User: How does a nanobody grip a site where strands and loops put greasy side chains right beside charged ones? The target is a bacterial protein containing the N-terminal domain of the ATP synthase F1 delta/epsilon subunit.

Target: MTTTDIKTNTTLSASIKSKEKILFDGTVRTISSVNERGPFDVLPLHANFITLILNYVILDKGLSTERRFDIEKGVLYVLSNKVDVYVGI

Starting nanobody: EVQLQASGGGLVQAGGSLRLSCAASGRISSSAAFAWFRQAPGKEREFVTAIFWSSGGTSYTDSVKGRFTISRDNAKNTVYLEMNSLKPEDTAVYYCATLQRSNGVIYRGPPPYDYWGQGTQVTVSS

Here is the predicted structure of the unmutated complex.
């Protein structure tokens, strides 16, 4: 067990797309949004998940690298530590 | 069904520390998440922190990052909240809650958490 192995488990691969363009493609530590059950966070290395989302997508909430995207509706997929977000659909 | 018992609250001076415990009884799902919420008088319950039962992955509200640490002991069916550098604005009743099927995400609102403890009072004096 090495420190390199520990650090590779602290990020997510993330993509945010609209009909017209790619809004973000890169690595983040968390993604936050809202679904029908309420506000939620996606953390690295958790089970696959698909949900409709509303209002916003926030990358790295509370970190110096935080970015916010205001949305009306979208779809969020988490598949094998990759998060794909489609907004404006 | 899960029953939760929160304990460890008390009166402490600003800058002090407390450790809260949330003992769970009954069957805990491997996919469960546990959370601490707090409620000051006249306010709604607000999210403090959460932990996935199996993985130990955590999330914190911004106002407590660096001061509070959530942990769990799977063998004792217990979740802990270590609170350091306490401020008067941390004064509240602290509730532990669990969501047995978290679906790999942490919810920051009281819904959809399934089961709740009675709470334990934390009072921070200046």

Reply: It has to cover nonpolar surface while giving buried polar groups hydrogen-bond partners. Initially, the binder's CDR3 pairs with the target's backbone at Pro39 and Asp41, while CDR2 lies against the target's Leu43 and His46. All structures and binding effects here are computational predictions, with no experimental measurements behind them. Numbering is sequential along each chain, with no antibody scheme applied.

User: Does swapping the binder's glycine 109 to arginine, in CDR3, reduce predicted binding?

Reply: Yes, predicted binding drops sharply. Gly109 only grazes the target's Pro39, and with arginine the candidate has no reliable placement. A long side chain may be hard to fit in these surroundings, though so faint a contact leaves the cause open.

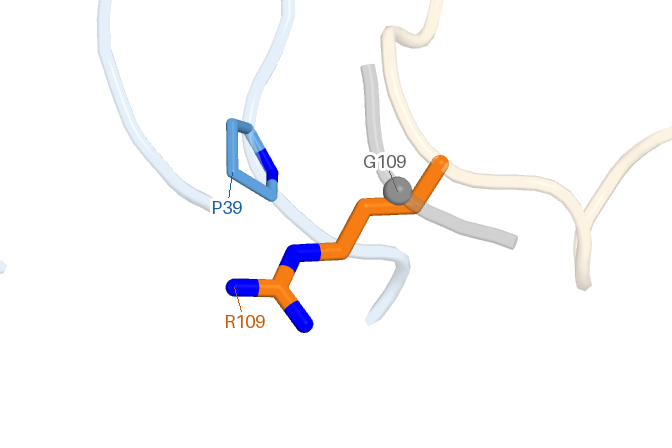
Glycine 109 to arginine beside the target's Pro39, with the old side chain gray, the new one orange and target residues blue. These views use one predicted model apiece and draw its polar contacts as dashes; the text goes by what most predictions agree on, which may be fewer bonds.

User: Which is predicted to bind more tightly, the starting design or a candidate with tyrosine 107 to glutamine, in CDR3?

Reply: The starting design, by a wide predicted margin. Tyr107 hydrogen-bonds to the target's Asn35 and rests against Arg37 and Phe40. Glutamine can form hydrogen bonds but lacks that broad, flat face, which may be why no convincing complex emerges.

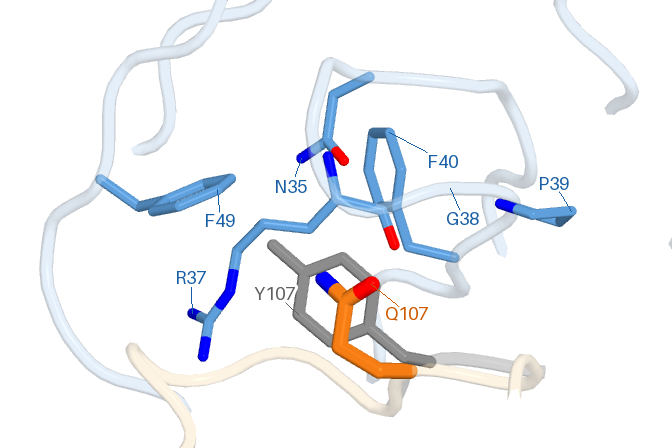
Tyrosine 107 to glutamine, with the target's Asn35, Arg37, Phe40 and neighbors.

User: Is tyrosine 107 to glycine a help, a hindrance or neither?

Reply: A major hindrance in the predictions, with the pose again uncertain. Glycine removes the side chain that meets the target's Asn35, Arg37 and Phe40, and loosens the backbone. Both swaps suggest that the ring anchors the loop.

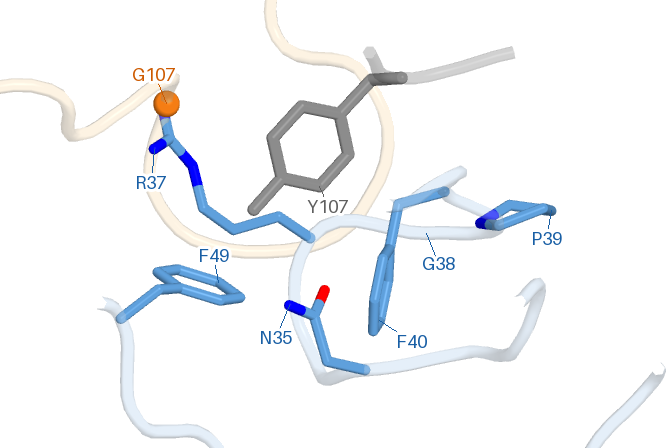
Tyrosine 107 to glycine, overlaid on the earlier pose near the target's Asn35, Arg37 and Phe40.

User: What is the effect of arginine 101 to tyrosine, in CDR3?

Reply: Neutral, as modelled. Arg101 just brushes the target's Arg37. The candidate makes a backbone hydrogen bond there, and the binder's Tyr107 settles against the target's Asn35, but these additions bring no clear benefit. The starting design remains the current lead.

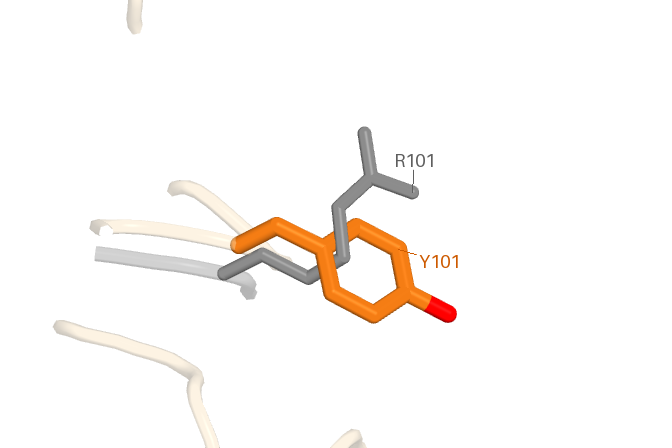
Arginine 101 to tyrosine, with no target residue close enough to be drawn.

User: Does asparagine 103 to isoleucine, also in CDR3, make a better or a worse binder in the predictions?

Reply: Neither; predicted binding stays comparable. Asn103 lies against the target's Phe49, whereas isoleucine only skims Phe49 and Ala47. A greasier side chain presumably earns little unless it is buried, and the swap is left behind.

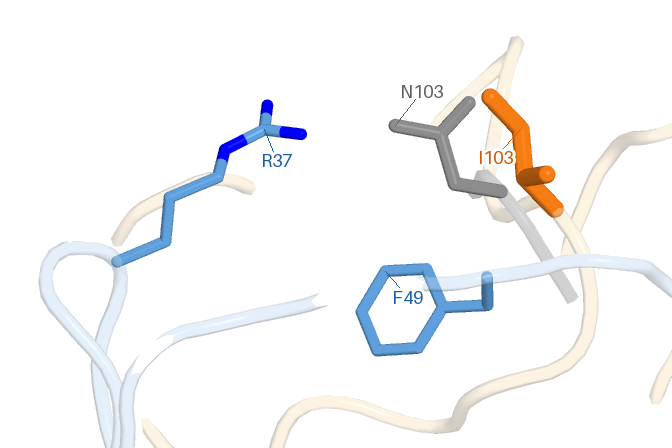
Asparagine 103 to isoleucine near the target's Arg37 and Phe49.

User: Is phenylalanine 52 to isoleucine, in CDR2, expected to reduce binding?

Reply: No, predicted binding increases, and this becomes the current lead. Phe52 presses against the target's Leu43 and His46, while isoleucine lightly touches Leu43 and Leu45. The binder's Ser55 loses its hydrogen bond to His46, and its Asn103 leaves Phe49, but its Gly104 gains a backbone-to-backbone hydrogen bond with Leu43. The smaller side chain may let CDR3 extend its pairing with the target.

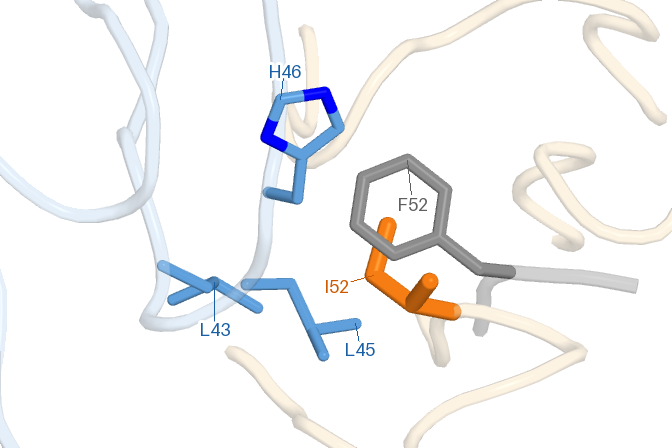
Phenylalanine 52 to isoleucine beside the target's Leu43, Leu45 and His46.

User: Which is expected to bind more tightly, the current lead or a candidate with isoleucine 106 to asparagine, in CDR3?

Reply: The current lead is strongly favored in the predictions. Ile106 pairs its backbone with the target's Asp41 and lays its side chain against Leu43. With asparagine, no dependable pose is found. A polar amide probably suits that greasy neighbor poorly, and asparagine is less inclined to form a strand.

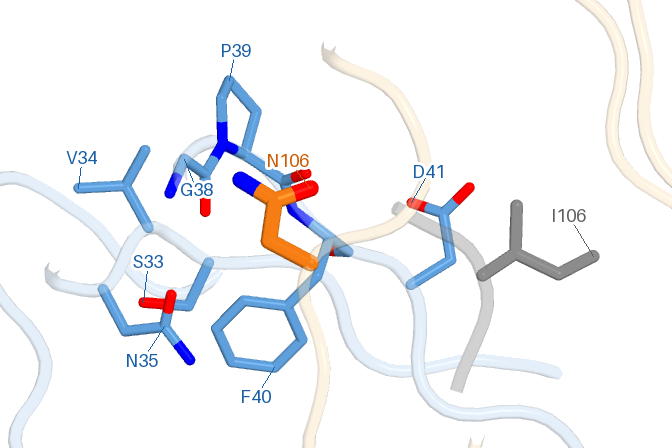
Isoleucine 106 to asparagine, overlaid on the earlier pose near the target's Pro39, Phe40 and Asp41.

User: What is the verdict on proline 112 to glutamine, in CDR3?

Reply: A predicted hindrance. Pro112 sits against the target's Arg37. Glutamine keeps that contact and adds a hydrogen bond to Arg37's backbone, so the contacts don't explain the loss. Proline's rigidity may help hold the loop in shape.

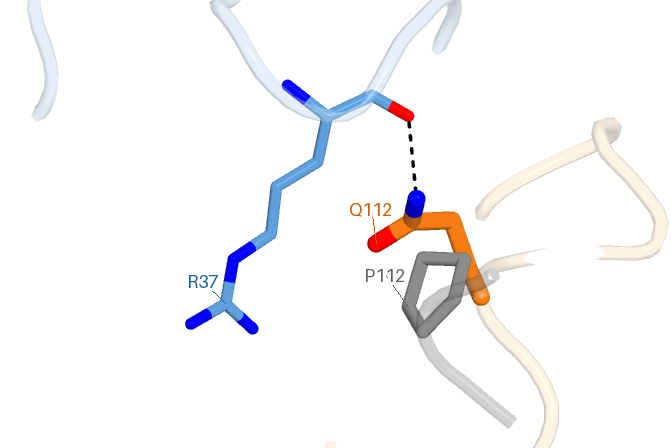
Proline 112 to glutamine beside the target's Arg37.

User: What does serine 55 to leucine, in CDR2, do to modelled binding?

Reply: The predicted effect is strongly positive, making this the current lead. Ser55 hardly reaches the target's Pro44 and Leu45, whereas leucine rests against His46. The pose shifts: the binder's Ile52 also meets His46, Gly57 makes a backbone hydrogen bond to it, and framework Arg72 forms a salt bridge with the target's Asp5. The bond from the binder's Gly104 to Leu43 disappears. Leucine plausibly covers this largely nonpolar loop better than serine can.

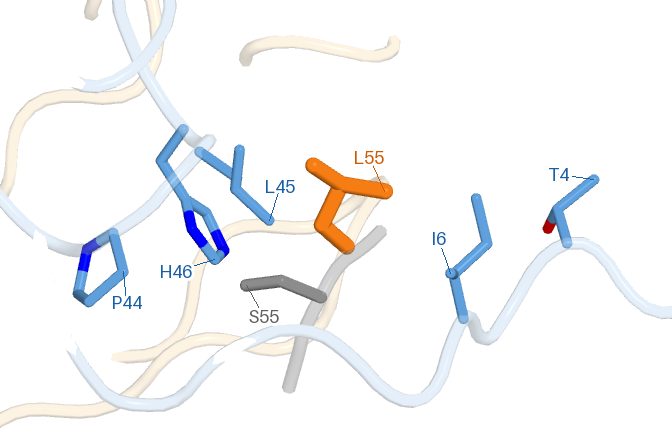
Serine 55 to leucine near the target's Pro44, Leu45 and His46.

User: Do leucine 55 to serine and glycine 56 to leucine in CDR2, with isoleucine 106 to leucine in CDR3, make a better or a worse binder as modelled?

Reply: A much worse one, by prediction. Ser55 gives up the contact with the target's His46, and Leu56 finds no stable partner where glycine grazed that histidine. The links from the binder's Ile52, Gly57 and Arg72 vanish too. Leu106 still meets the target's Asp41 and Leu43 as before, so suspicion falls on CDR2, though no swap is isolated.

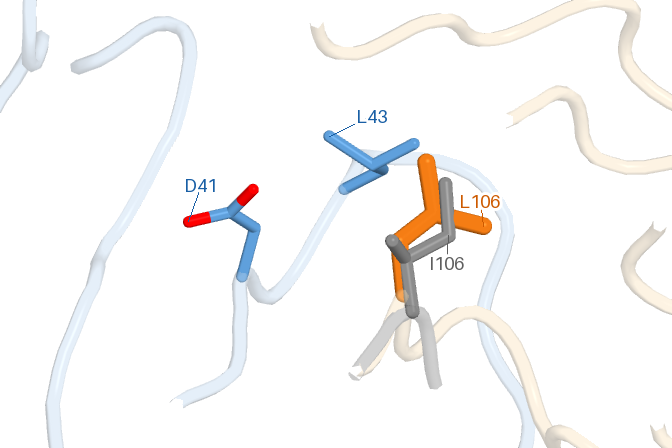
Isoleucine 106 to leucine beside the target's Asp41 and Leu43.

User: Is computed binding reduced by serine 54 to leucine in CDR2, together with leucine 99 to methionine and isoleucine 106 to histidine in CDR3?

Reply: Yes, steeply in the predictions, and the pose becomes uncertain. In the current lead, Ser54 skims the target's Asp5, Leu99 contacts Arg37, and Ile106 meets Asp41 and Leu43. Histidine is a suspect, since polar asparagine also fares badly at 106, but the blame cannot be divided.

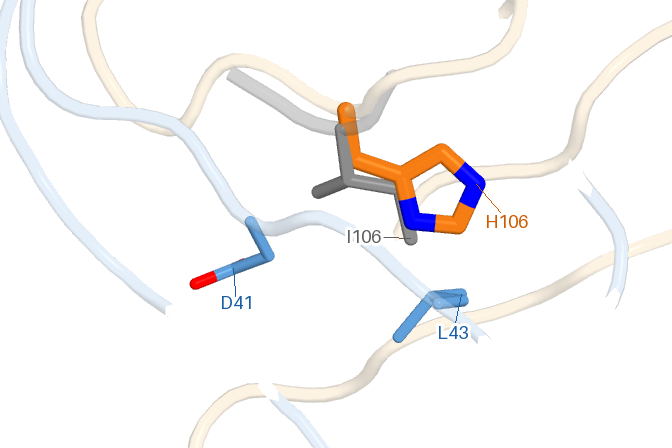
Isoleucine 106 to histidine beside the target's Asp41 and Leu43.

User: Which is predicted to bind more tightly, the current lead or a candidate with isoleucine 52 to leucine in CDR2, plus arginine 108 to tyrosine and glycine 109 to arginine in CDR3?

Reply: The predictions favor the candidate, and it becomes the current lead. Residue 52 moves from the target's His46 to Leu43 and Leu45. Tyr108 keeps the backbone bond to Pro39 and the contact with Asp41, trades the Asp41 salt bridge for a hydrogen bond, and leans on Pro39 while leaving Lys61. Arg109 lies along the target's Gly38 and Pro39.

The pose shifts, taking the binder's Leu55 from His46 to Leu45 and restoring the Gly104 bond to Leu43. The binder's Gly57 and Lys65 lose their hydrogen bonds to His46 and Gly62. No single swap earns the credit, but Arg109, so damaging alone in the starting design, apparently depends on its surroundings.

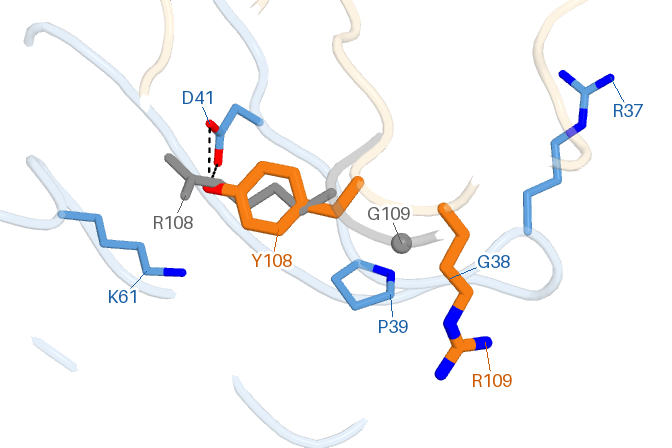
Arginine 108 to tyrosine and glycine 109 to arginine, with the target's Arg37, Gly38, Pro39, Asp41 and Lys61.

User: Is serine 54 to leucine, on its own, a help or a hindrance?

Reply: Neither, according to the predictions. Leucine firms up serine's faint contact with the target's Leu45, but the binder's Leu52 loses Leu45 and its Tyr107 loses the hydrogen bond to Asn35. Gains and losses seem to cancel, so Ser54 stays.

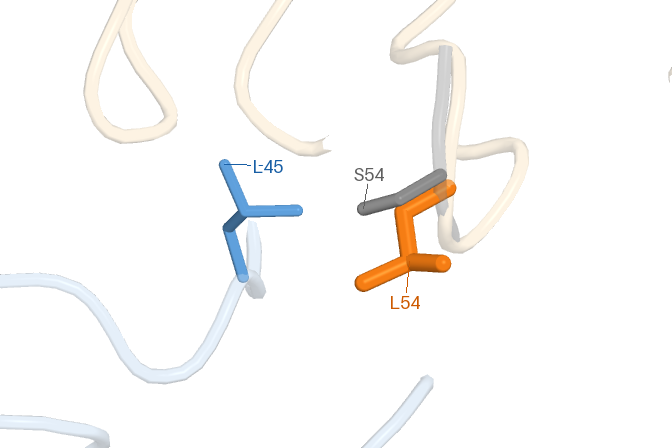
Serine 54 to leucine beside the target's Leu45.

User: What is the combined effect of leucine 52 to isoleucine, leucine 55 to phenylalanine and tyrosine 107 to arginine?

Reply: Strongly negative as computed, with no trustworthy pose. The swaps replace the leucines covering the target's Leu43, Leu45 and Asn9, along with the ring against Arg37 and Phe40. Arginine also brings positive charge near Arg37. Losing Tyr107 fits the earlier results, although the CDR2 swaps may contribute.

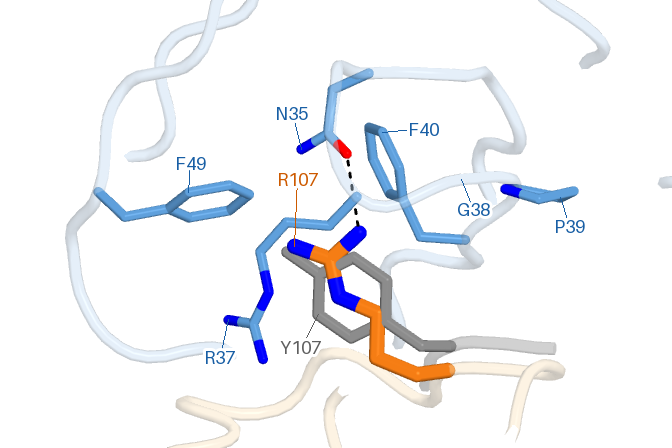
Tyrosine 107 to arginine near the target's Asn35, Arg37 and Phe40.

User: Is arginine 109 to lysine expected to make a better or a worse binder?

Reply: Neither; the two are predicted to be comparable, and arginine stays. Lysine keeps the target's Pro39 but lets go of Gly38, while the binder's Pro112 gains a backbone hydrogen bond to Arg37. In this setting, either long side chain seems able to lie against Pro39.

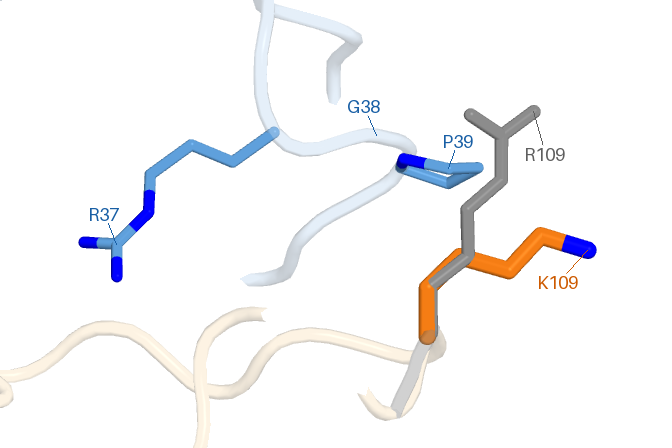
Arginine 109 to lysine near the target's Arg37, Gly38 and Pro39.

User: Does leucine 55 to isoleucine reduce modelled binding?

Reply: Yes, the predicted loss is large. Leu55 touches both Asn9 and Leu45 of the target, while isoleucine keeps only Leu45. The pose shifts, and the binder's Leu52 loses Leu45. The two isomers are similarly greasy, so isoleucine's branch next to the backbone probably spoils the fit.

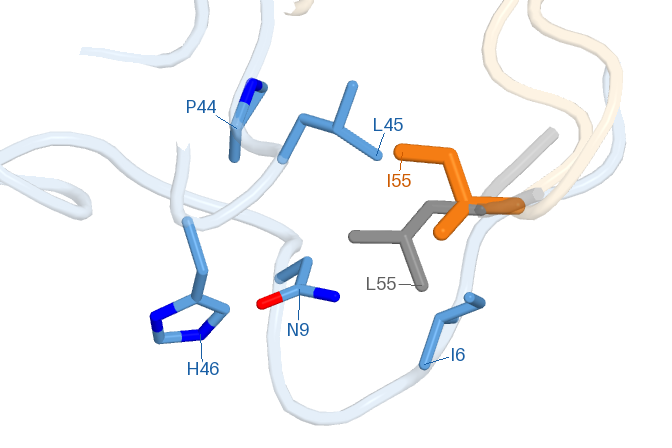
Leucine 55 to isoleucine, with the target's Ile6, Asn9, Pro44, Leu45 and His46.

User: Which design comes out best, and what does this target want?

Reply: The current lead, carrying Leu52, Leu55, Tyr108 and Arg109, is predicted to bind far better than the starting design, with a confidently modelled interface.

Final nanobody: EVQLQASGGGLVQAGGSLRLSCAASGRISSSAAFAWFRQAPGKEREFVTAILWSLGGTSYTDSVKGRFTISRDNAKNTVYLEMNSLKPEDTAVYYCATLQRSNGVIYYRPPPYDYWGQGTQVTVSS

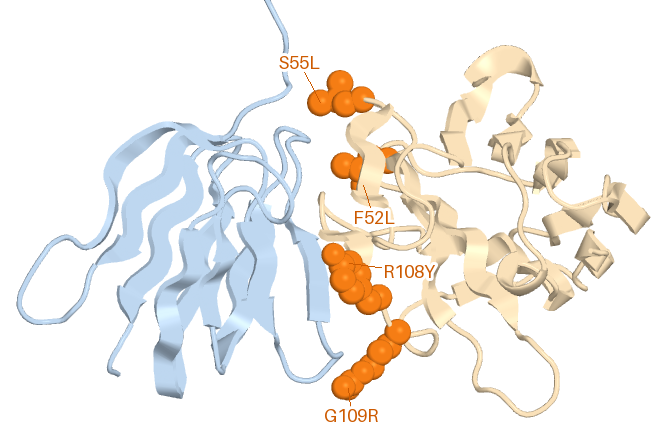
The final complex, with the target pale blue, the binder pale orange and side chains that differ from the start as orange spheres.

The predictions favor a CDR3 whose backbone at 104, 106 and 108 pairs with the target's Leu43, Asp41 and Pro39. Around that pairing, the binder's Val105 covers Phe40 and Phe49, and its Ser59 and Tyr108 hydrogen-bond to Asp41. Position 106 appears to need a nonpolar side chain against Leu43, 107 a tyrosine against Arg37 and Phe40, and 112 a proline beside Arg37. Arginine or lysine suits 109 in the final setting. In CDR2, the predictions favor an aliphatic side chain at 52 and leucine specifically at 55, covering the target's Leu43 and Leu45 patch.

The predictions argue against replacing Tyr107, putting polar side chains at 106, using serine or isoleucine at 55, and assuming that an extra hydrogen bond or greasy contact will improve binding by itself.